User: The target is the type III export apparatus protein NosA from Vibrionaceae.

Target sequence: MLDQMMKSLAVTLGVEDFIASNNGSYDIEVDQMSLTIRKQSSWLVWETVLPFQFEQHLNYQQEQALKHCMQLSLKTLRNAQSTLTVDHNNQLMVQGKMSMVNAAQEEFYSQLSQHVNLVAQFSDLLEHQSVNHSVNHRVWIP

Starting minibinder: SSNPNETLPEVFLRLWQEIMAEIIEALRNGDKEIQEDLSLILTHLMDSLKEVAETSGLRKDIYDFIKDVLDKVELPSKKEHKERAEKEFGN

This is the structural model for those sequences.
Amino acid sequence: MLDQMMKSLAVTLGVEDFIASNNGSYDIEVDQMSLTIRKQSSWLVWETVLPFQFEQHLNYQQEQALKHCMQLSLKTLRNAQSTLTVDHNNQLMVQGKMSMVNAAQEEFYSQLSQHVNLVAQFSDLLEHQSVNHSVNHRVWIP
Amino acid sequence: SSNPNETLPEVFLRLWQEIMAEIIEALRNGDKEIQEDLSLILTHLMDSLKEVAETSGLRKDIYDFIKDVLDKVELPSKKEHKERAEKEFGN
Repeated sequence: MLDQMMKSLAVTLGVEDFIASNNGSYDIEVDQMSLTIRKQSSWLVWETVLPFQFEQHLNYQQEQALKHCMQLSLKTLRNAQSTLTVDHNNQLMVQGKMSMVNAAQEEFYSQLSQHVNLVAQFSDLLEHQSVNHSVNHRVWIP
Repeated sequence: SSNPNETLPEVFLRLWQEIMAEIIEALRNGDKEIQEDLSLILTHLMDSLKEVAETSGLRKDIYDFIKDVLDKVELPSKKEHKERAEKEFGN
């Protein structure tokens, strides 16, 4: 049950219980990253929309950075179930999932931790070495 | 080279096609360990793309392309990977 897994997650993180939306999904924030967690059929699904706005089209450097993120996503799939994709609003997002059949809380925590790390790496690569603040992206473990 | 009329989903599809072509070439030239690693990676990618194709409109043709790659590659555990994919896509 997603509610029980989210309650256990809050205990592990040492925070107050997360509150579900009316549709049963959870919108949480981890290290300033938005994370939506929901049940879909027999899957537990988690998503982060990346805060990158590409103008009307990508320039060459942006395309190469995106390709690198996609390649990195492939290299991490041995351990992580999160991958880079495009949502229905044409925004980049990182989406992961696991089967709820025999789901282990430890695996759920591990997958979310790896998801956060991957989002941070994509943010660094897509960067938005914009200007004044792209010095050090830290990898956070929830 | 970039195309100013391409949308983000179109760029994403084109880049996946480039990456998959590179993976196919690596499979043909790689050793057994590389082939086993790529089989696992492609299976996980299929699982991830199925969810997106069903819910967000990411291109079915990326899914179909990856499925074609897996069907054509002779891997030691091809039966096991196929059974896992059917289990995860079925319900």

Advisor: The structures and every effect on binding described here come from computation, not from experiment.

User: The first candidate changes the binder with Trp16→Met and Ile41→Tyr. Trp16 rests on target Met70 and Leu74, and Ile41 on target Arg78. Would it be preferred over the starting design, our initial reference?

Advisor: No; neither is predicted to bind better. The pose shifts, with Met16 keeping only target Met70 while Tyr41 covers Leu74 and Leu77. The new ring may make up for the lost one. The reference stays.

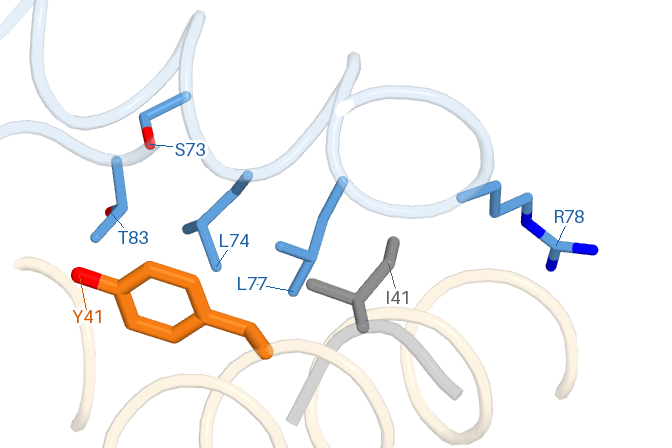
Ile41→Tyr near target Leu74, Leu77 and Arg78, with the old side chain gray, the new one orange and target residues blue. Here and below, any dashes link polar atoms that lie close in one sampled model; the description keeps to bonds found in a majority of the models.

User: Would you keep or drop Lys87→Glu, at a helix 4 position with no steady target contact?

Advisor: Either way; predicted binding doesn't shift. Glu87 also stays clear of the target, which probably explains why reversing the charge matters little. The reference keeps lysine.

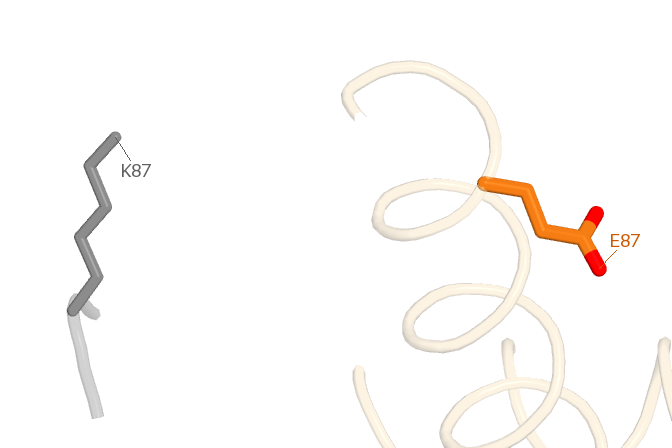
Lys87→Glu, with the old binder laid onto the new pose and no target residue close enough to draw.

User: Explain what Pro4→His with Met20→Phe does to binding. Pro4 lies against target His57, while Met20 has no lasting contact.

Advisor: The pair leaves modelled binding about the same, so it is set aside. His4 still lies against target His57 and adds a backbone hydrogen bond to it, while Phe20 stays off the interface. A bond from a potentially mobile terminal loop may be worth little.

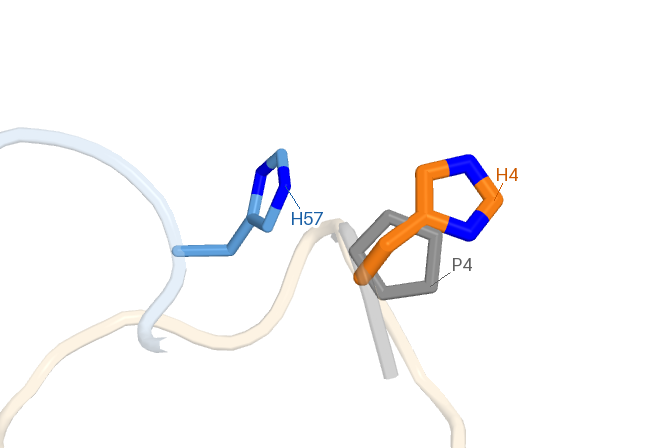
Pro4→His beside target His57.

User: Next come Phe12→His and Asp61→Glu. Phe12 sits among target Leu66, Met70, Leu84, Thr85, Val86 and Leu92; Asp61 is off the interface. Would this candidate be preferred?

Advisor: Yes, it is predicted to bind better, and it becomes the reference. His12 retains target Met70, Thr85 and Val86 and hydrogen bonds to the backbone of Leu84. A ring that can also satisfy a polar backbone group plausibly suits this spot, where a hydrophobic patch meets a strand. Glu61 makes no steady contact, but its share of the gain can't be separated out.

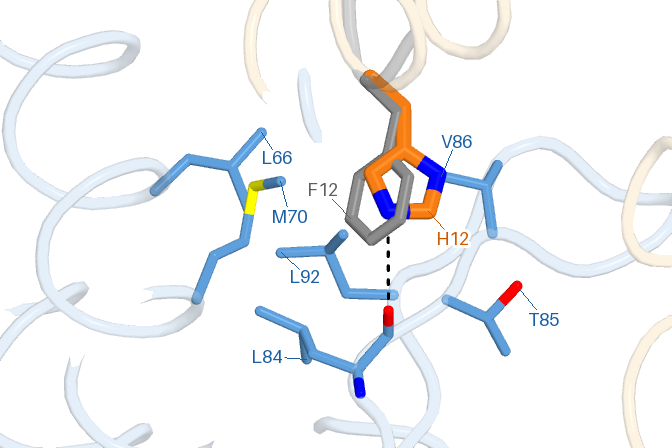
Phe12→His among target Leu66, Met70, Leu84, Thr85, Val86 and Leu92.

User: Val11, in helix 1, leans on target Glu63. Would you keep or drop Val11→Asn?

Advisor: Drop it; predicted binding suffers badly. Asn11 lies against target Leu58 instead. That puts a polar amide beside a hydrophobic side chain, where it probably sheds water without gaining a hydrogen bond in return. Asparagine is also a poor helix former.

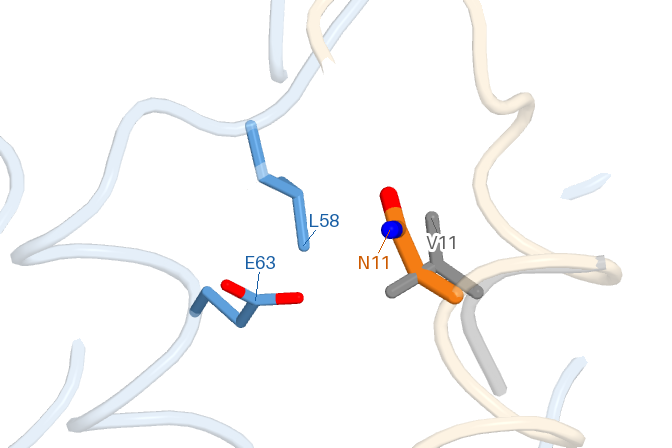
Val11→Asn near target Leu58 and Glu63.

User: Explain the effect of Glu6→Ser with Leu45→Met. Glu6 makes a backbone hydrogen bond to target His57 and sits near the like-charged Glu63. Leu45 touches target Leu74 and Leu77.

Advisor: Together they greatly impair computed binding and are discarded. Ser6 hydrogen bonds to target His57 and the Leu58 backbone, and Met45 touches the same leucines as before. Binder Pro4 loses a backbone bond to target His57, but the contacts hardly explain so large a drop.

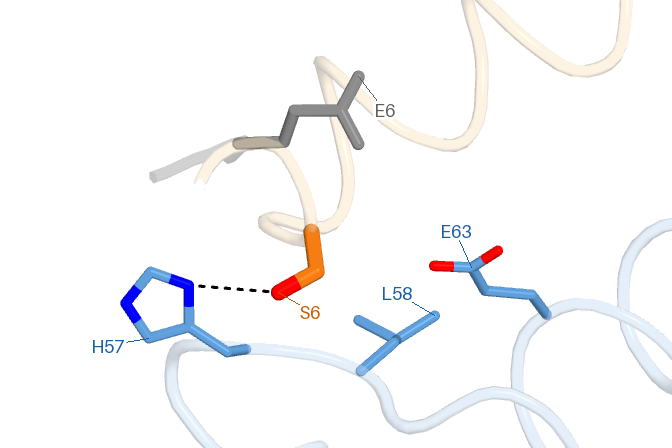
Glu6→Ser near target His57, Leu58 and Glu63, with the old binder laid onto the new pose.

User: Would Pro4→Gly with Glu74→Asn be preferred over the reference? Pro4 bonds through its backbone to target His57, and binder Glu74, in a loop, has no steady contact.

Advisor: Yes, predicted binding is better, and both changes are carried forward. Gly4 keeps that backbone bond and Asn74 remains off the interface. Glycine might let the loop settle more comfortably, but the contacts reveal no cause and neither change can take sole credit.

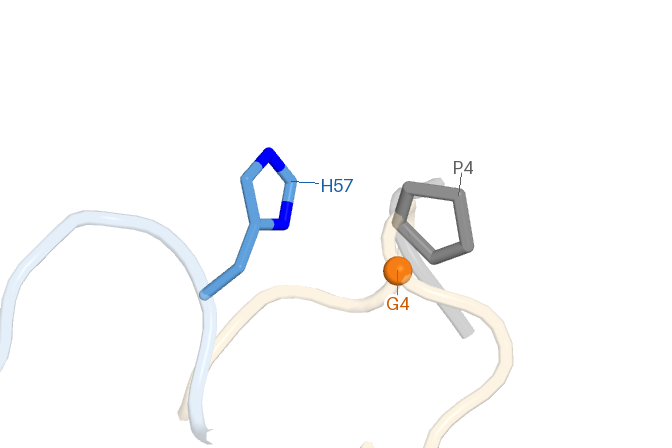
Pro4→Gly beside target His57.

User: Lys60, in helix 3, makes no lasting contact with the target. Would you keep or drop Lys60→Glu?

Advisor: Keep it; predicted binding improves greatly, making this the new reference. Glu60 doesn't touch the target either, but the pose shifts. Binder His44 gains a hydrogen bond to target Ser73, and binder Leu8 reaches target Gln91. Binder Ile41 moves from target Arg78 to Leu77, while binder Leu45 leaves target Leu74 and Leu77. The effect looks indirect, perhaps from the charge reversal altering how the binder's helices sit.

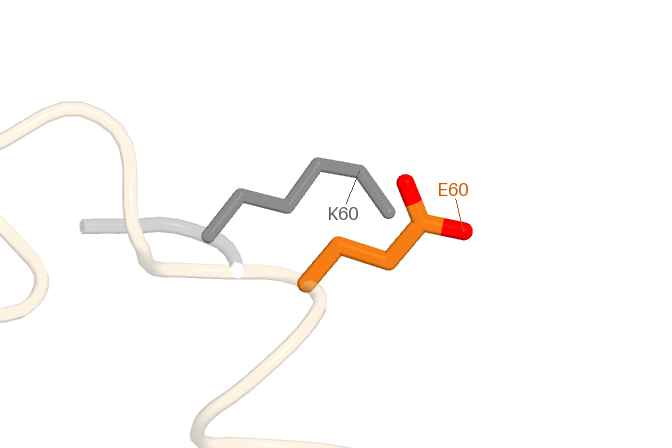
Lys60→Glu, with the old binder laid onto the new pose and no target residue within drawing range.

User: Explain what Glu36→Asn with Ser48→Leu does. Glu36 only grazes target Arg78, while Ser48 hydrogen bonds to target Thr83, the Leu84 backbone and Thr85.

Advisor: The pair sharply impairs modelled binding, so the reference stands. Asn36 still grazes target Arg78. Leu48 rests on target Thr83 and Thr85 without the hydrogen bonds, and binder His44 loses its bond to target Ser73. Losing a small hydroxyl that fits against the strand is the likelier cause, though it isn't tested alone.

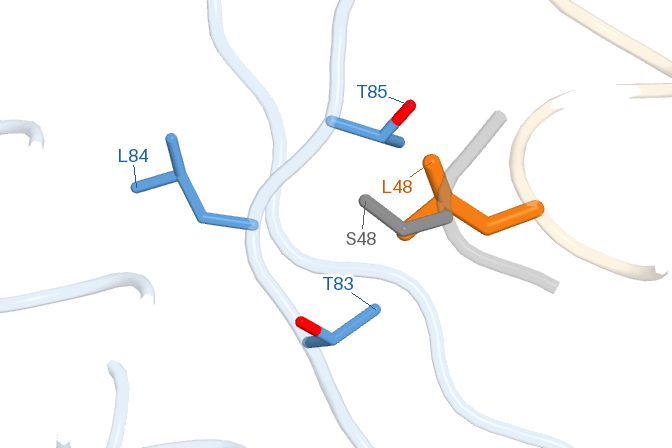
Ser48→Leu beside target Thr83, Leu84 and Thr85.

User: Binder Glu51 lies on target Met93, close to the like-charged target Glu47. Would Glu51→Ile be preferred?

Advisor: No, the reference is predicted to bind far better. Ile51 leaves target Met93 and merely brushes Gln95. Binder Glu6 and His44 also lose their hydrogen bonds to target His57 and Ser73, respectively. Glutamate's reach may matter more than the apparent repulsion, and a shorter, branched side chain may unsettle the wider fit.

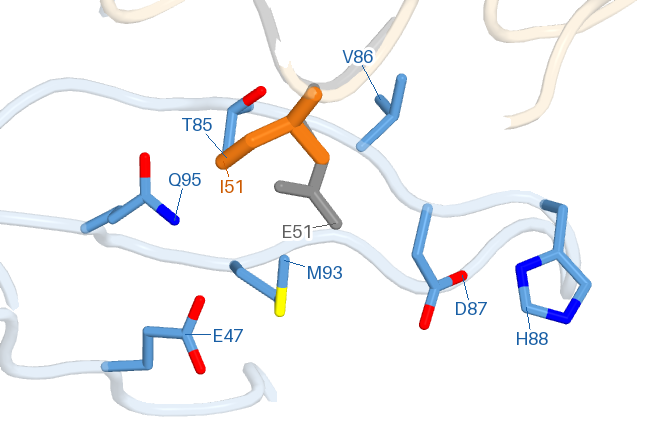
Glu51→Ile near target Glu47, Met93 and Gln95.

User: Would you keep or drop Leu40→Phe with Ile41→Glu? Leu40 skims target Leu77 and Arg78, and Ile41 rests on Leu77.

Advisor: Drop it; computed binding suffers heavily. Phe40 settles on target Leu77, and Glu41 lies against Leu74 and Leu77 with no salt bridge to Arg78. An unpaired charge against leucines is probably costly, although the bulkier Phe40 could contribute.

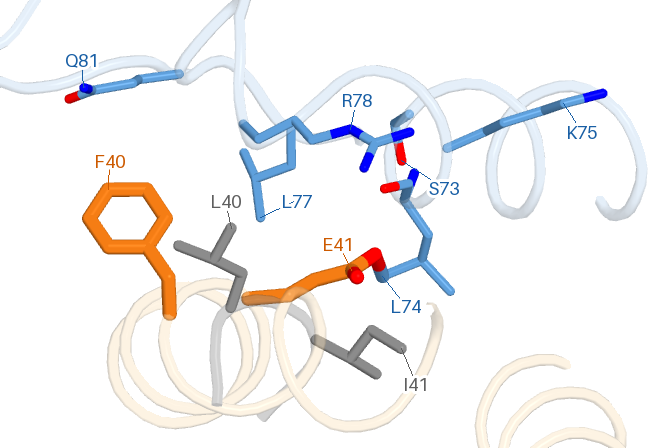
Leu40→Phe and Ile41→Glu near target Leu74, Leu77 and Arg78.

User: Explain the effect of Val11→Leu with Arg14→Ala. Val11 touches target Glu63, and Arg14 forms a salt bridge with it.

Advisor: Predicted binding is essentially unchanged, and the reference stays. Leu11 spreads across target Leu58, Glu63 and Leu66, Ala14 makes no steady contact, and binder Leu8 loses target Leu58. Either the extra hydrophobic contact offsets the lost salt bridge or neither matters much. Alongside the asparagine result, this suggests position 11 should be nonpolar.

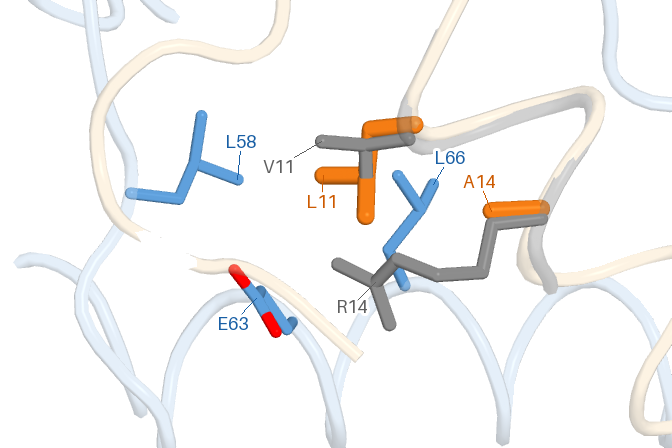
Val11→Leu and Arg14→Ala near target Leu58, Glu63 and Leu66.

User: Would Gly4→Lys with Lys87→Glu be preferred? Gly4 has its backbone bond to target His57, and Lys87 is off the interface.

Advisor: No; neither design is predicted to bind better, so the reference holds. Lys4 has only faint contact with target His57, and Glu87 again has none. Both positions seem tolerant, and the backbone bond at position 4 looks dispensable.

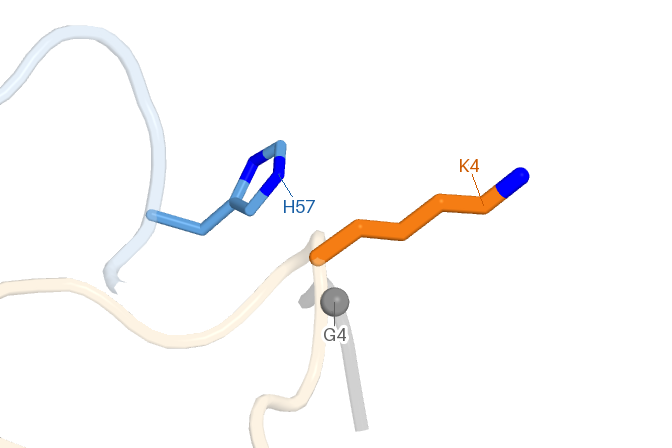
Gly4→Lys beside target His57.

User: Leu8 nestles among target Leu58, Val86, Gln91 and Leu92, and Ile41 touches target Leu77. Would you keep or drop Leu8→Glu with Ile41→Val?

Advisor: Drop it; predicted binding suffers. Glu8 gives up those neighbours for target Phe54, while Val41 still touches Leu77 and adds Leu74. A carboxylate is a poor match for the largely hydrophobic pocket around position 8, making it the likelier culprit.

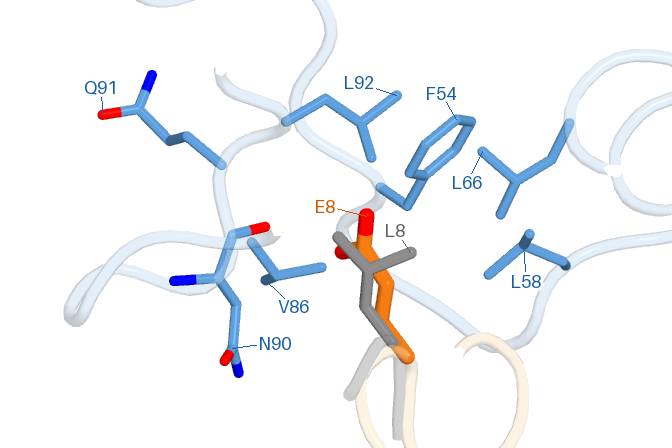
Leu8→Glu near target Phe54, Leu58, Val86, Gln91 and Leu92.

User: Explain what Leu8→Val with Glu22→Pro does. Leu8 occupies that same pocket, and Glu22 forms a salt bridge with target Lys67.

Advisor: The pair severely impairs modelled binding and is not adopted. The pose shifts, Val8 touches target Phe54, Leu58 and Asn90, and Pro22 loses the salt bridge. Binder Pro9 leaves target Val86 and Asn90, and binder His12 loses its bond to the target Leu84 backbone. Valine may be too short for the pocket, and proline may distort helix 1; either could drive the loss.

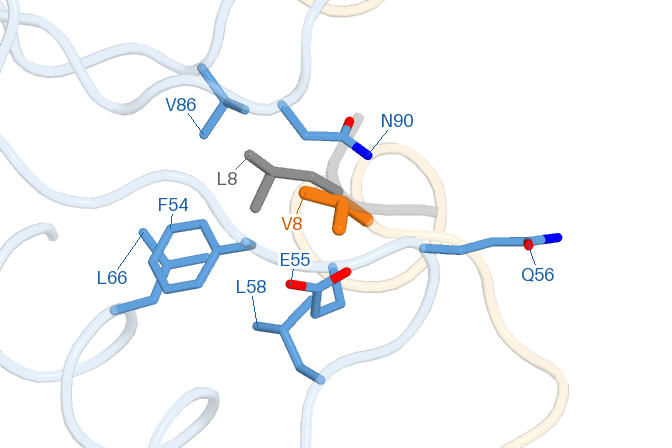
Leu8→Val near target Phe54, Leu58, Val86 and Asn90.

User: Would Leu8→Tyr with Asp37→Trp be preferred? Leu8 again starts in its pocket, and Asp37 has a salt bridge with target Arg78.

Advisor: No, the reference is predicted to bind better. Tyr8 touches target Phe54 and Leu58 and hydrogen bonds to the Phe54 backbone, but loses Val86, Gln91 and Leu92. Binder Pro9 loses target Val86 and Asn90 too. Trp37 lies on target Arg78, whose salt bridge passes to binder Glu33. With that charge still paired, a poorly fitting ring at position 8 seems the more plausible cause.

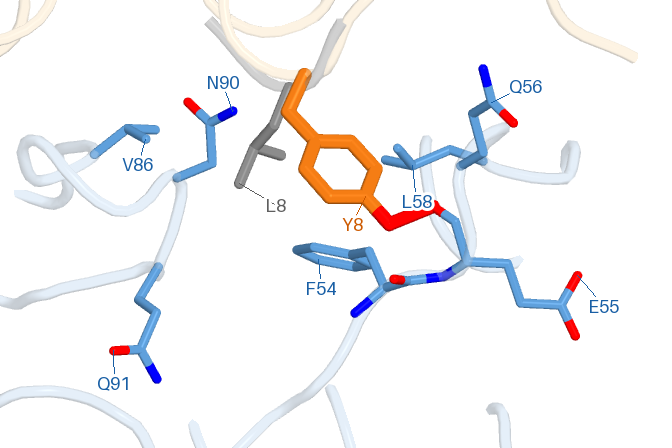
Leu8→Tyr near target Phe54, Leu58, Val86 and Gln91.

User: Would you keep or drop His44→Tyr with Val52→Ser? His44 hydrogen bonds to target Ser73 and Thr83 and touches Leu74 and Leu77. Val52 rests on target Val86.

Advisor: Drop it; computed binding suffers. The pose shifts, leaving Tyr44 on target Leu77 and Arg78 without those hydrogen bonds, and Ser52 with no steady contact. Binder Ser48 loses its bond to target Thr83, and binder Asp47 its salt bridge to target Lys97. Tyrosine may be too long for histidine's niche, though the lost valine contact could matter too.

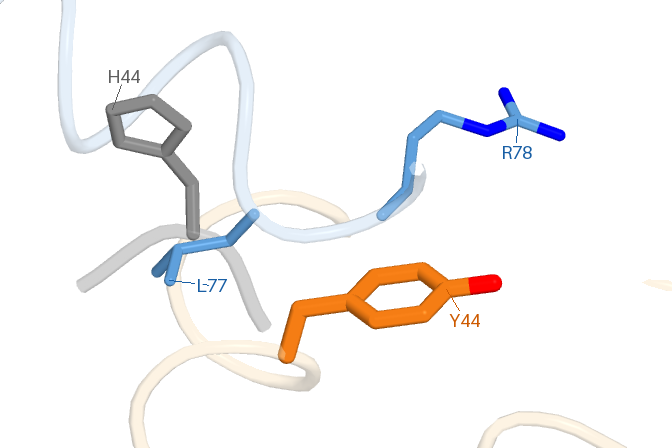
His44→Tyr near target Leu77 and Arg78, with the old binder laid onto the new pose.

User: Which design is best overall, and what does this target want from a binder?

Advisor: The best carries Pro4→Gly, Phe12→His, Lys60→Glu, Asp61→Glu and Glu74→Asn. It has a confidently modelled interface and is predicted to bind far better than the start.

Final sequence: SSNGNETLPEVHLRLWQEIMAEIIEALRNGDKEIQEDLSLILTHLMDSLKEVAETSGLREEIYDFIKDVLDKVNLPSKKEHKERAEKEFGN

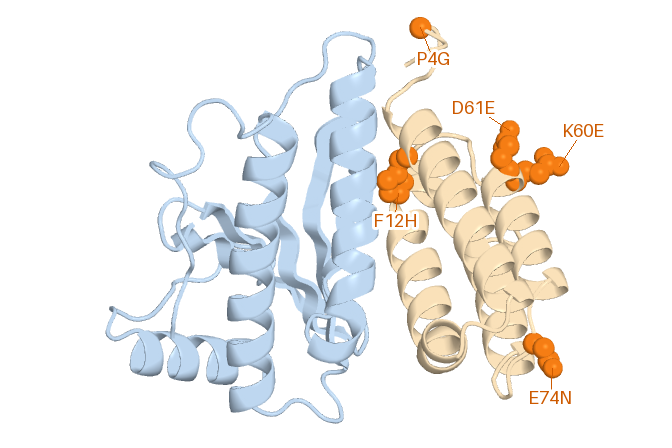
The final complex, with the target pale blue, the binder pale orange and side chains that differ from the start as orange spheres.

On binder helix 1, the predictions favor leucine at 8 for the pocket around target Leu58, Val86 and Leu92, a nonpolar side chain at 11, and histidine at 12 bonding to the target Leu84 backbone. The best design also keeps hydrophobic residues at 15, 16 and 19 over target Met70, with glutamates at 18 and 22 facing target Lys67.

On helix 2, they favor an uncharged residue at 41 against target Leu77, His44 and Ser48 hydrogen bonding around target Thr83, and Glu51 reaching target Met93. Asp37 and Asp47 pair with target Arg78 and Lys97, respectively. Away from the interface, Glu60 is strongly favored, while 4 and 87 appear tolerant.

The clearest changes to avoid are asparagine at 11 and isoleucine at 51. Evidence from paired changes also argues against replacing Leu8, putting a charge on the target's leucines, placing proline in helix 1, or trading the hydrogen bonds at 44 and 48 for bulk.